Design review of a minibinder against toxin CcdB

The starting design is a helical minibinder of 76 residues that rests its third and fourth helices against CcdB, a bacterial toxin that poisons DNA gyrase. All structures and changes in binding described here are computed, not measured.

Target sequence: MNRFDVVRNGDSASQRRVPYLLIVQSELLADFPTHVVVPLIRQKGVGSTPASLLNPRFDIENETLVMFTQQLAGLPKRYLGKLVCNLEAQRNTIVRALDFLFDGI

Starting design: SLLEKVEEELGQLPEKDRKIAEEYLEEVFKEAEKIGMPVGKALSTGRILIRLMKYHPEEFEESAQLTINEYKDRAN

Computed backbone of the complex, before any changes:
Amino acid sequence: MNRFDVVRNGDSASQRRVPYLLIVQSELLADFPTHVVVPLIRQKGVGSTPASLLNPRFDIENETLVMFTQQLAGLPKRYLGKLVCNLEAQRNTIVRALDFLFDGI
Amino acid sequence: SLLEKVEEELGQLPEKDRKIAEEYLEEVFKEAEKIGMPVGKALSTGRILIRLMKYHPEEFEESAQLTINEYKDRAN
Repeated sequence: MNRFDVVRNGDSASQRRVPYLLIVQSELLADFPTHVVVPLIRQKGVGSTPASLLNPRFDIENETLVMFTQQLAGLPKRYLGKLVCNLEAQRNTIVRALDFLFDGI
Repeated sequence: SLLEKVEEELGQLPEKDRKIAEEYLEEVFKEAEKIGMPVGKALSTGRILIRLMKYHPEEFEESAQLTINEYKDRAN
């Protein structure tokens, strides 16, 4: 499990709203029983609006998802499903959202 | 208290921004309550959005509305 991996959400109760989880912790922590993730959520009317600072958008499997940064959470490893892709190429956008969440600037 | 911090931080905004933020946060807190969100988490989310209004006002309405919509979707 690497930083910026996108995995399927293994929680059947939330999968429709939250189809994917973005891994935001370092791969140095891969053996920990919990992983720090940000939900990638579906939003009706998500369009071509320029990237939001707090809630940027990414295309995953031909669908536009929103990084719901304010719901960053530590999840048990069993909720982390199949690897879908990795967003390392969008690192600056992701880190900028996390920096705002943690530093408030 | 977190509620006092929310009120203080709203008060630091220019009047136009404060009125917009207050309207959106009223809805955020209402929807958070409907889904049983702990008060501290709801208030902390409010503070995140107020800080977004303070430093990046052009980003505020989209993120606030997105938050409201997500909470409404959880209720369903």

On the binder's third helix, I48, R51, L52 and Y55 cover a largely hydrophobic patch formed by target L54, F100, L101, G104 and I105. Binder H56, in the following loop, hydrogen-bonds to the backbone of target I105. The fourth helix makes more polar contacts, running from target S52 past F68 to R17. Each candidate modifies the working design, the best so far, which is initially this one.

The first candidate combines E62W and E70L on the fourth helix. Binder E62 forms a salt bridge with target R57, while E70 forms one with target R17 and lies against I41 and F68. According to the structural model, the pair greatly decreases binding. No reliable bound arrangement emerges, plausibly because neither hydrophobic replacement can balance an arginine's charge.

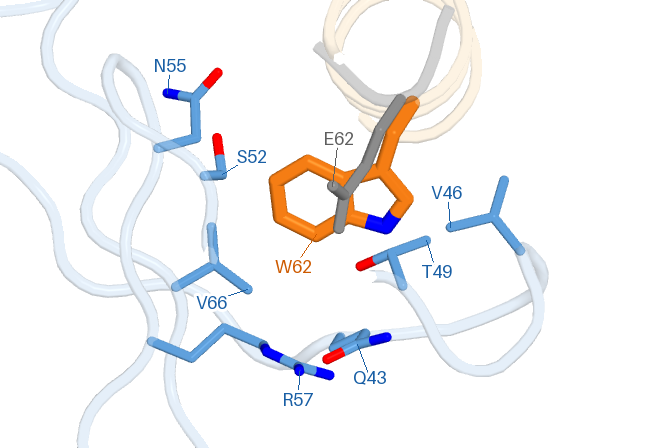
E62W is shown near target Q43, N55 and R57, with the old side chain gray, the new one orange and target residues blue. Here and below, any dashes link polar atoms that lie close in one sampled model; the text follows the consensus of the predictions, so the two can differ.

Next come E62Y and L66Y. Binder E62 pairs with target R57, and L66 sits against target Q43, N55 and V66, its backbone hydrogen-bonded to Q43. In this variant, predicted binding is far weaker than in the working design. The binder's placement is uncertain, but a lost salt bridge and crowding by the rings are both possible causes.

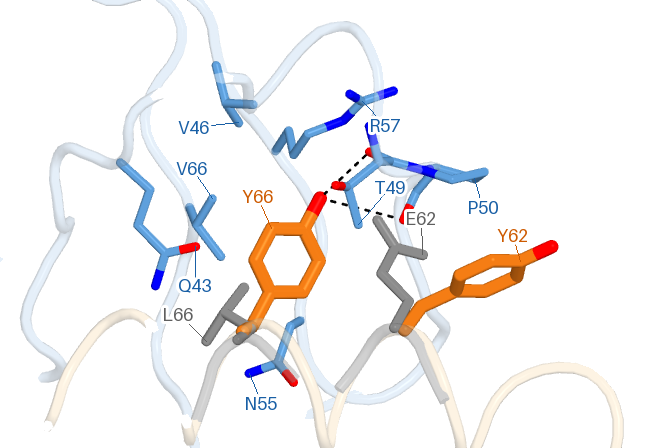
L66Y and E62Y are shown with target Q43, N55, R57 and V66.

L66F and N69S change two binder residues that hydrogen-bond to target Q43, the leucine through its backbone. If you make both mutations, predicted binding goes down sharply. There are no trustworthy new contacts to inspect. Phenylalanine may be too bulky here, or serine too short to reach the glutamine.

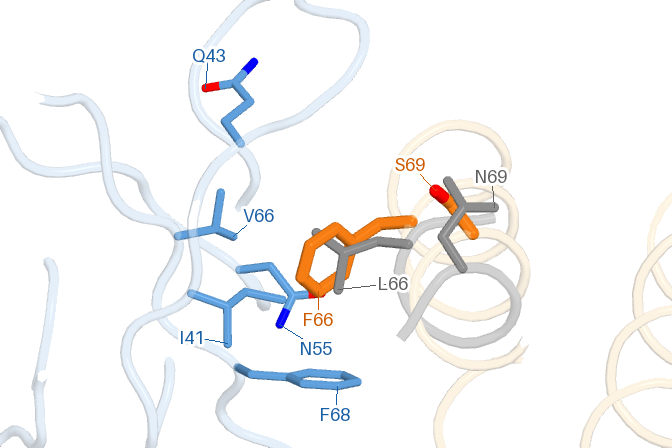
L66F and N69S are shown with target Q43, N55, V66 and F68.

The fourth candidate carries T67Y and R74M. Binder T67 touches target F68 and hydrogen-bonds to Q70, while binder R74 lies against the like-charged target R17 and hydrogen-bonds to Q71. The model has these mutations decreasing binding greatly and cannot place the binder with confidence. Tyrosine may not fit the threonine's space, though its effect cannot be separated from the methionine's.

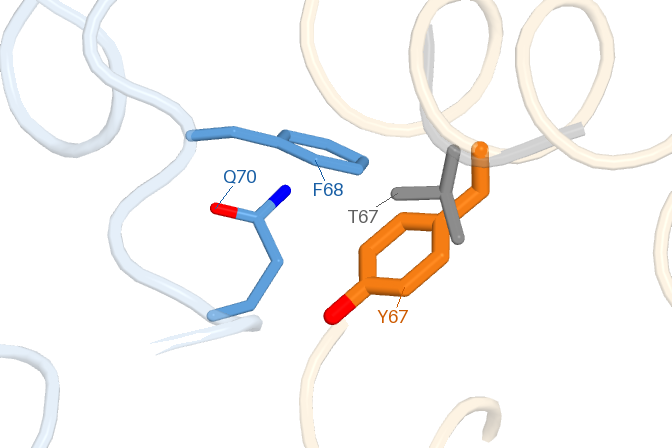
T67Y is shown beside target F68 and Q70.

On the third helix, I48L and Y55K replace residues that touch target L101 and I105, respectively. This variant's modelled binding is about as strong as that of the working design, which is retained. Binder L48 reaches target L54, Q70, F100 and L101, whereas K55 only grazes target F100 and G104, and binder L66 loses its backbone bond to target Q43. Gains and losses may cancel.

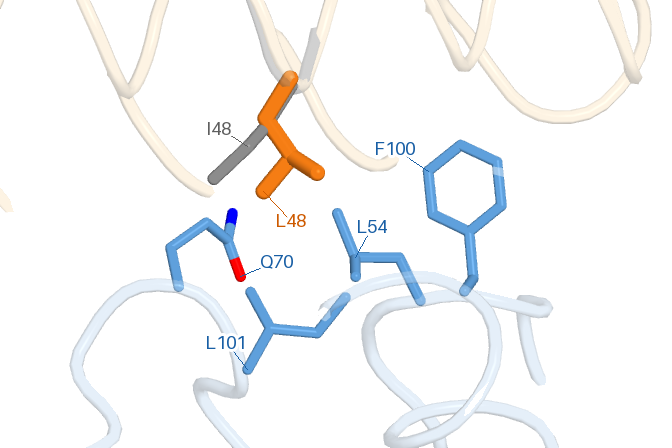
I48L is shown among target L54, Q70, F100 and L101.

M37N alters a binder loop residue that brushes target Q71, and L52V alters a third-helix residue seated on target L54 and F100. With both made, predicted binding falls steeply, and no dependable complex appears. Shortening the leucine may leave a gap over the hydrophobic patch, although the loop mutation could also disturb the binder's fold.

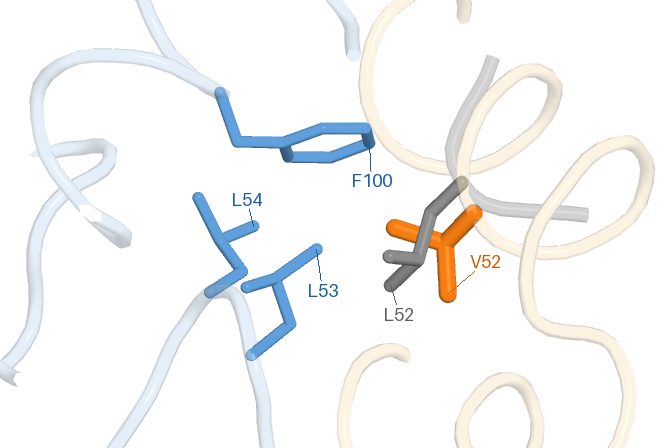
L52V is shown with target L53, L54 and F100.

Another candidate joins L52F, at that same contact with target L54 and F100, to E70K, at the salt bridge with target R17. According to the model, binding decreases greatly. The bound geometry is unresolved, but lysine would bring a positive charge toward the arginine, and phenylalanine may overfill the leucine's site.

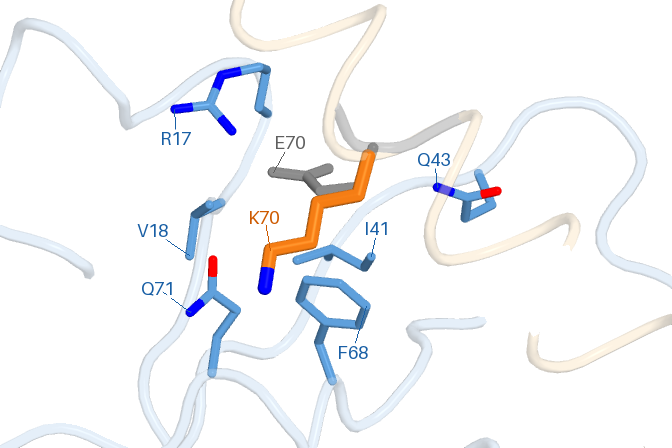
E70K is shown near target R17, I41 and F68, with the variant laid onto the earlier design's pose.

Y71F and R74Q sit late in the fourth helix, where binder Y71 lightly touches target F68 and Q71, and binder R74 meets target R17 and Q71. The variant is predicted to bind about as strongly as the working design and is not carried forward. Binder F71 rests on target F68, and Q74 stays against target R17. Target Q71 now hydrogen-bonds to binder K41 instead of position 74. Removing the like charge appears insufficient for a gain, at least in this pairing.

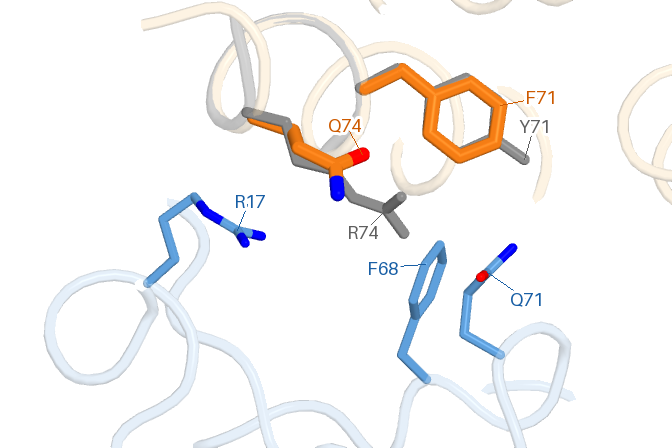
R74Q and Y71F are shown with target R17, F68 and Q71.

E70L and R74L put leucines in place of the glutamate and arginine that flank target R17. If you make them together, expected binding drops a long way, leaving no credible docked structure. Since the previous candidate tolerates losing R74, the missing E70 salt bridge is the likelier cause.

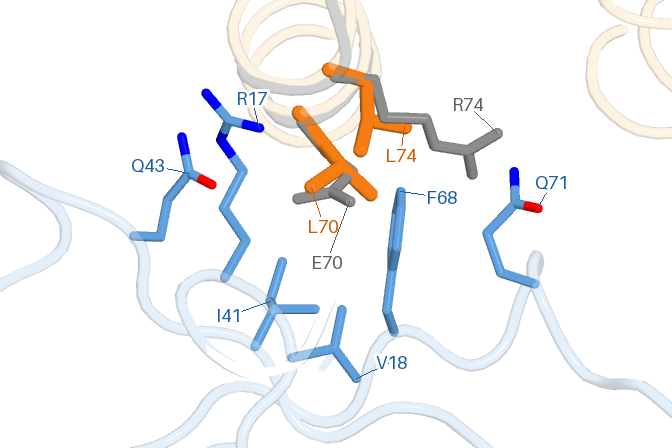
E70L and R74L are shown with target R17, I41, F68 and Q71.

Back on the third helix, I48F changes the contact with target L101, and L52K the contact with target L54 and F100. The structural model gives a large decrease in binding and no settled position for the binder. Burying lysine in a hydrophobic patch is probably costly, and the larger ring at 48 may contribute.

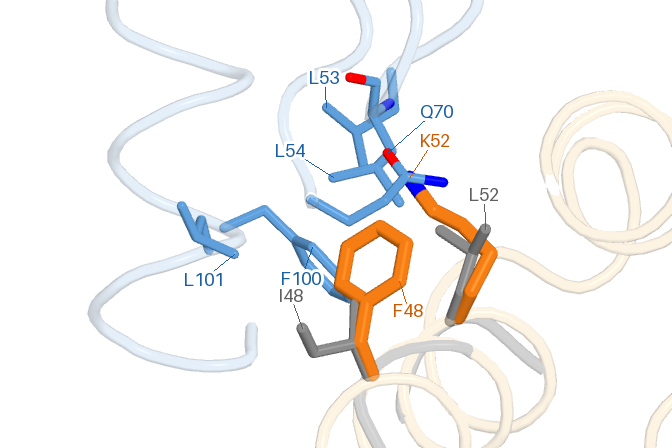
I48F and L52K are shown near target L54, F100 and L101, with the variant laid onto the earlier design's pose.

S63Q and R74H replace the binder's hydrogen-bond partners for target N55 and Q71, respectively. Computed binding is far weaker in this variant than in the working design. Its contacts cannot be read reliably, but position 63 may have room only for a small side chain.

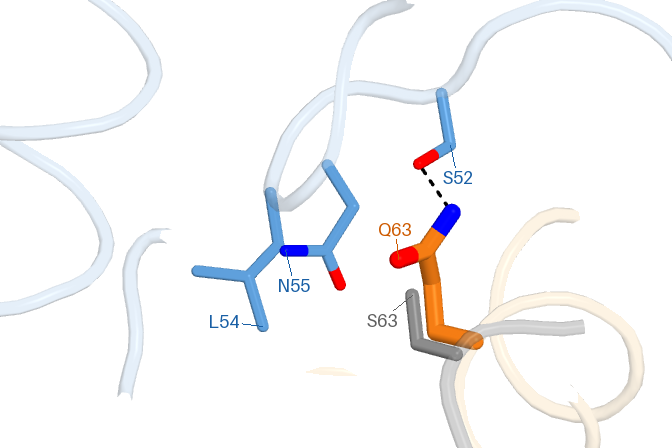
S63Q is shown with target S52, L54 and N55.

S63H changes the same serine beside target N55, while E70D shortens the acid paired with target R17. Make these two mutations and predicted binding goes down heavily, again without a well-defined complex. Histidine may crowd the serine's site, and aspartate, though still negative, may fall short of the arginine.

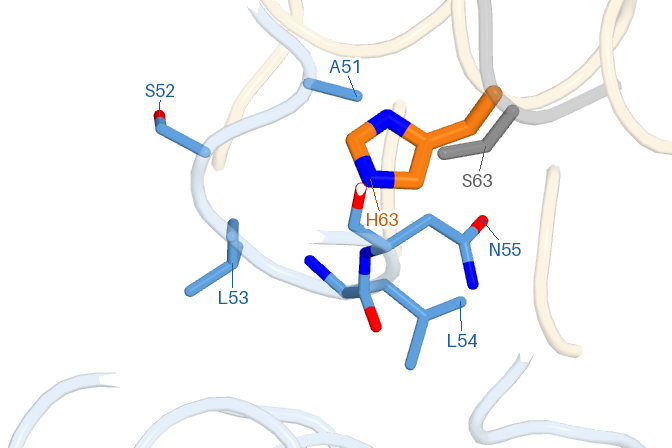
S63H is shown beside the target loop from A51 to N55.

The next candidate pairs L66V with R74E. Binder L66 lies on target Q43, N55 and V66, and binder R74 sits by target R17 and Q71. According to the model, the pair increases binding, and this becomes the working design. The new valine keeps the leucine's contacts and adds target F68. Binder E74 touches target R17 without a salt bridge and lacks the bond to Q71, and binder E59 loses its hydrogen bond to target S52. A compact fit at 66 and a more compatible charge at 74 may both help, but neither is tested alone.

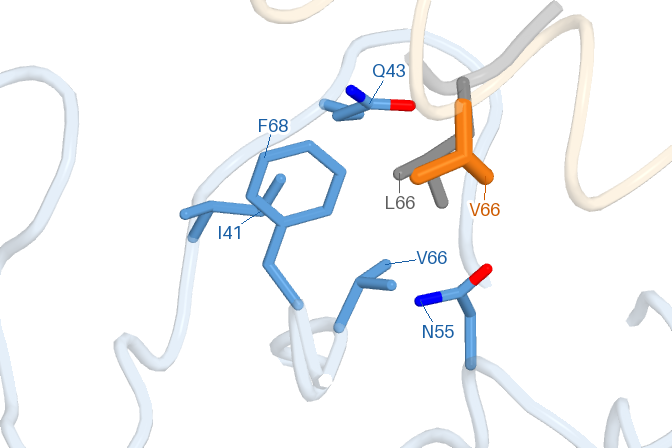
L66V is shown among target Q43, N55, V66 and F68.

R51K and E62D, made on that background, both preserve charge. Binder R51 lies against target F100 and G104, bonding to the G104 backbone, while binder E62 now touches target T49 as well as R57. In this variant, predicted binding is stronger than in the working design, so both mutations are kept. Binder K51 only skims its target neighbours, D62 retains the salt bridge with target R57, and binder S63 loses a hydrogen bond to target S52. These thinner contacts do not explain the gain.

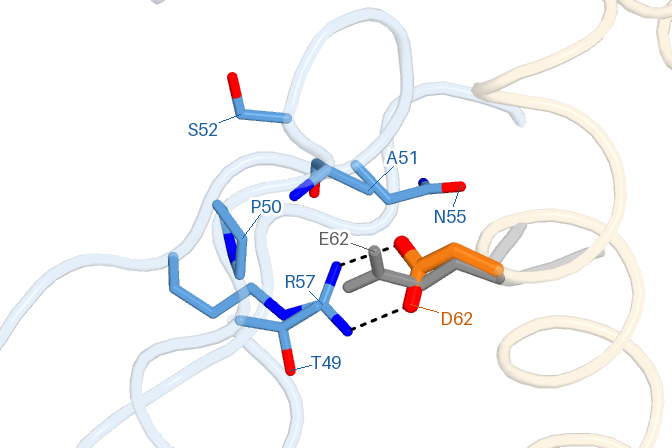
E62D is shown with target T49, S52, N55 and R57.

T67E and E74Q follow, changing the threonine against target F68 and Q70 and the glutamate against target R17. If you make both, modelled binding goes down sharply, and the working design stands. The new residues keep those partners, including the hydrogen bond to target Q70, but binder E70 loses contact with target I41, and binder D73 with target R17. A longer, charged side chain at 67 may displace the helix, and losing the negative charge at 74 may add to the cost.

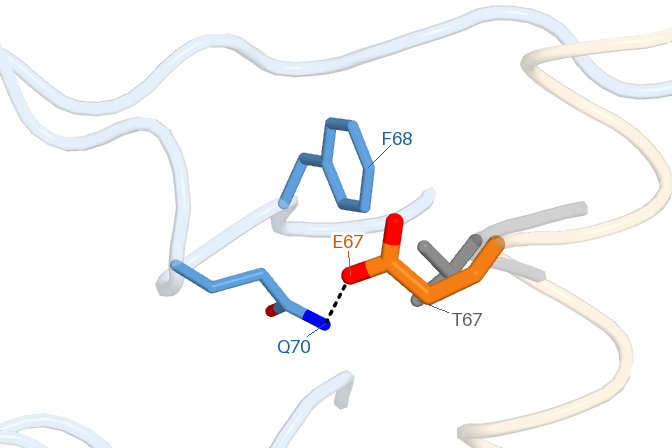
T67E is shown beside target F68 and Q70.

E31A changes a second-helix residue with no lasting target contact, and E59S changes a fourth-helix residue that rests on target L53 and hydrogen-bonds to its backbone. The model predicts increased binding, and both mutations join the working design. Binder A31 still makes no steady contact, S59 keeps the backbone bond without the packing, and binder H56 gains a hydrogen bond to target R96. The smaller serine may let the neighbouring loop settle, though an indirect effect of E31A cannot be excluded.

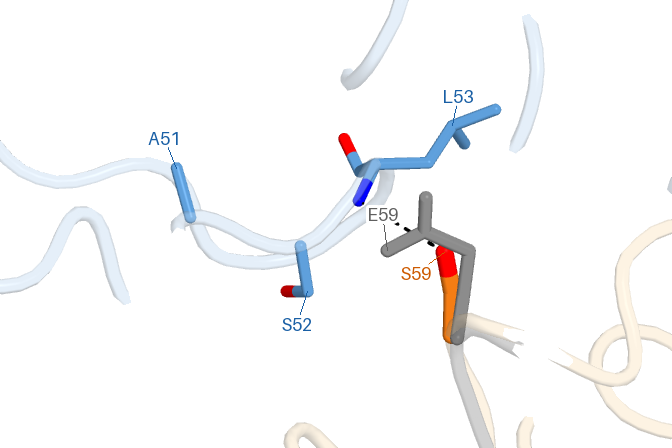
E59S is shown with target A51, S52 and L53.

The best design overall carries E31A, R51K, E59S, E62D, L66V and R74E. It is predicted to bind far better than the starting design, with a confidently modelled interface.

Final design: SLLEKVEEELGQLPEKDRKIAEEYLEEVFKAAEKIGMPVGKALSTGRILIKLMKYHPESFEDSAQVTINEYKDEAN

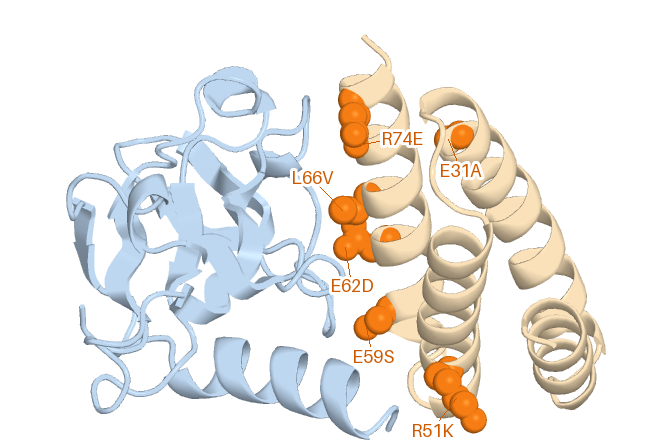
The final complex shows the target in pale blue and the binder in pale orange, with side chains that differ from the start as orange spheres.

The predictions favor a binder that covers target L54 and F100 with leucine at 52, supported by Y55 against target G104 and I105 and by H56 bonding to target R96 and the I105 backbone. Along the fourth helix they favor compact side chains: serine at 59 for the target L53 backbone, serine at 63 for target S52 and N55, valine at 66 against target V66 and F68, and threonine at 67 for target F68 and Q70. Acids suit target R57 and R17, with aspartate at 62 facing the former and glutamates at 70 and 74 facing the latter.

Because every mutation comes paired with another, the preferences at single positions remain inferences. Within that limit, the predictions disfavor replacing binder L52 or E70, putting aromatic rings at 62 or 66, and enlarging the small polar residues at 63 and 67.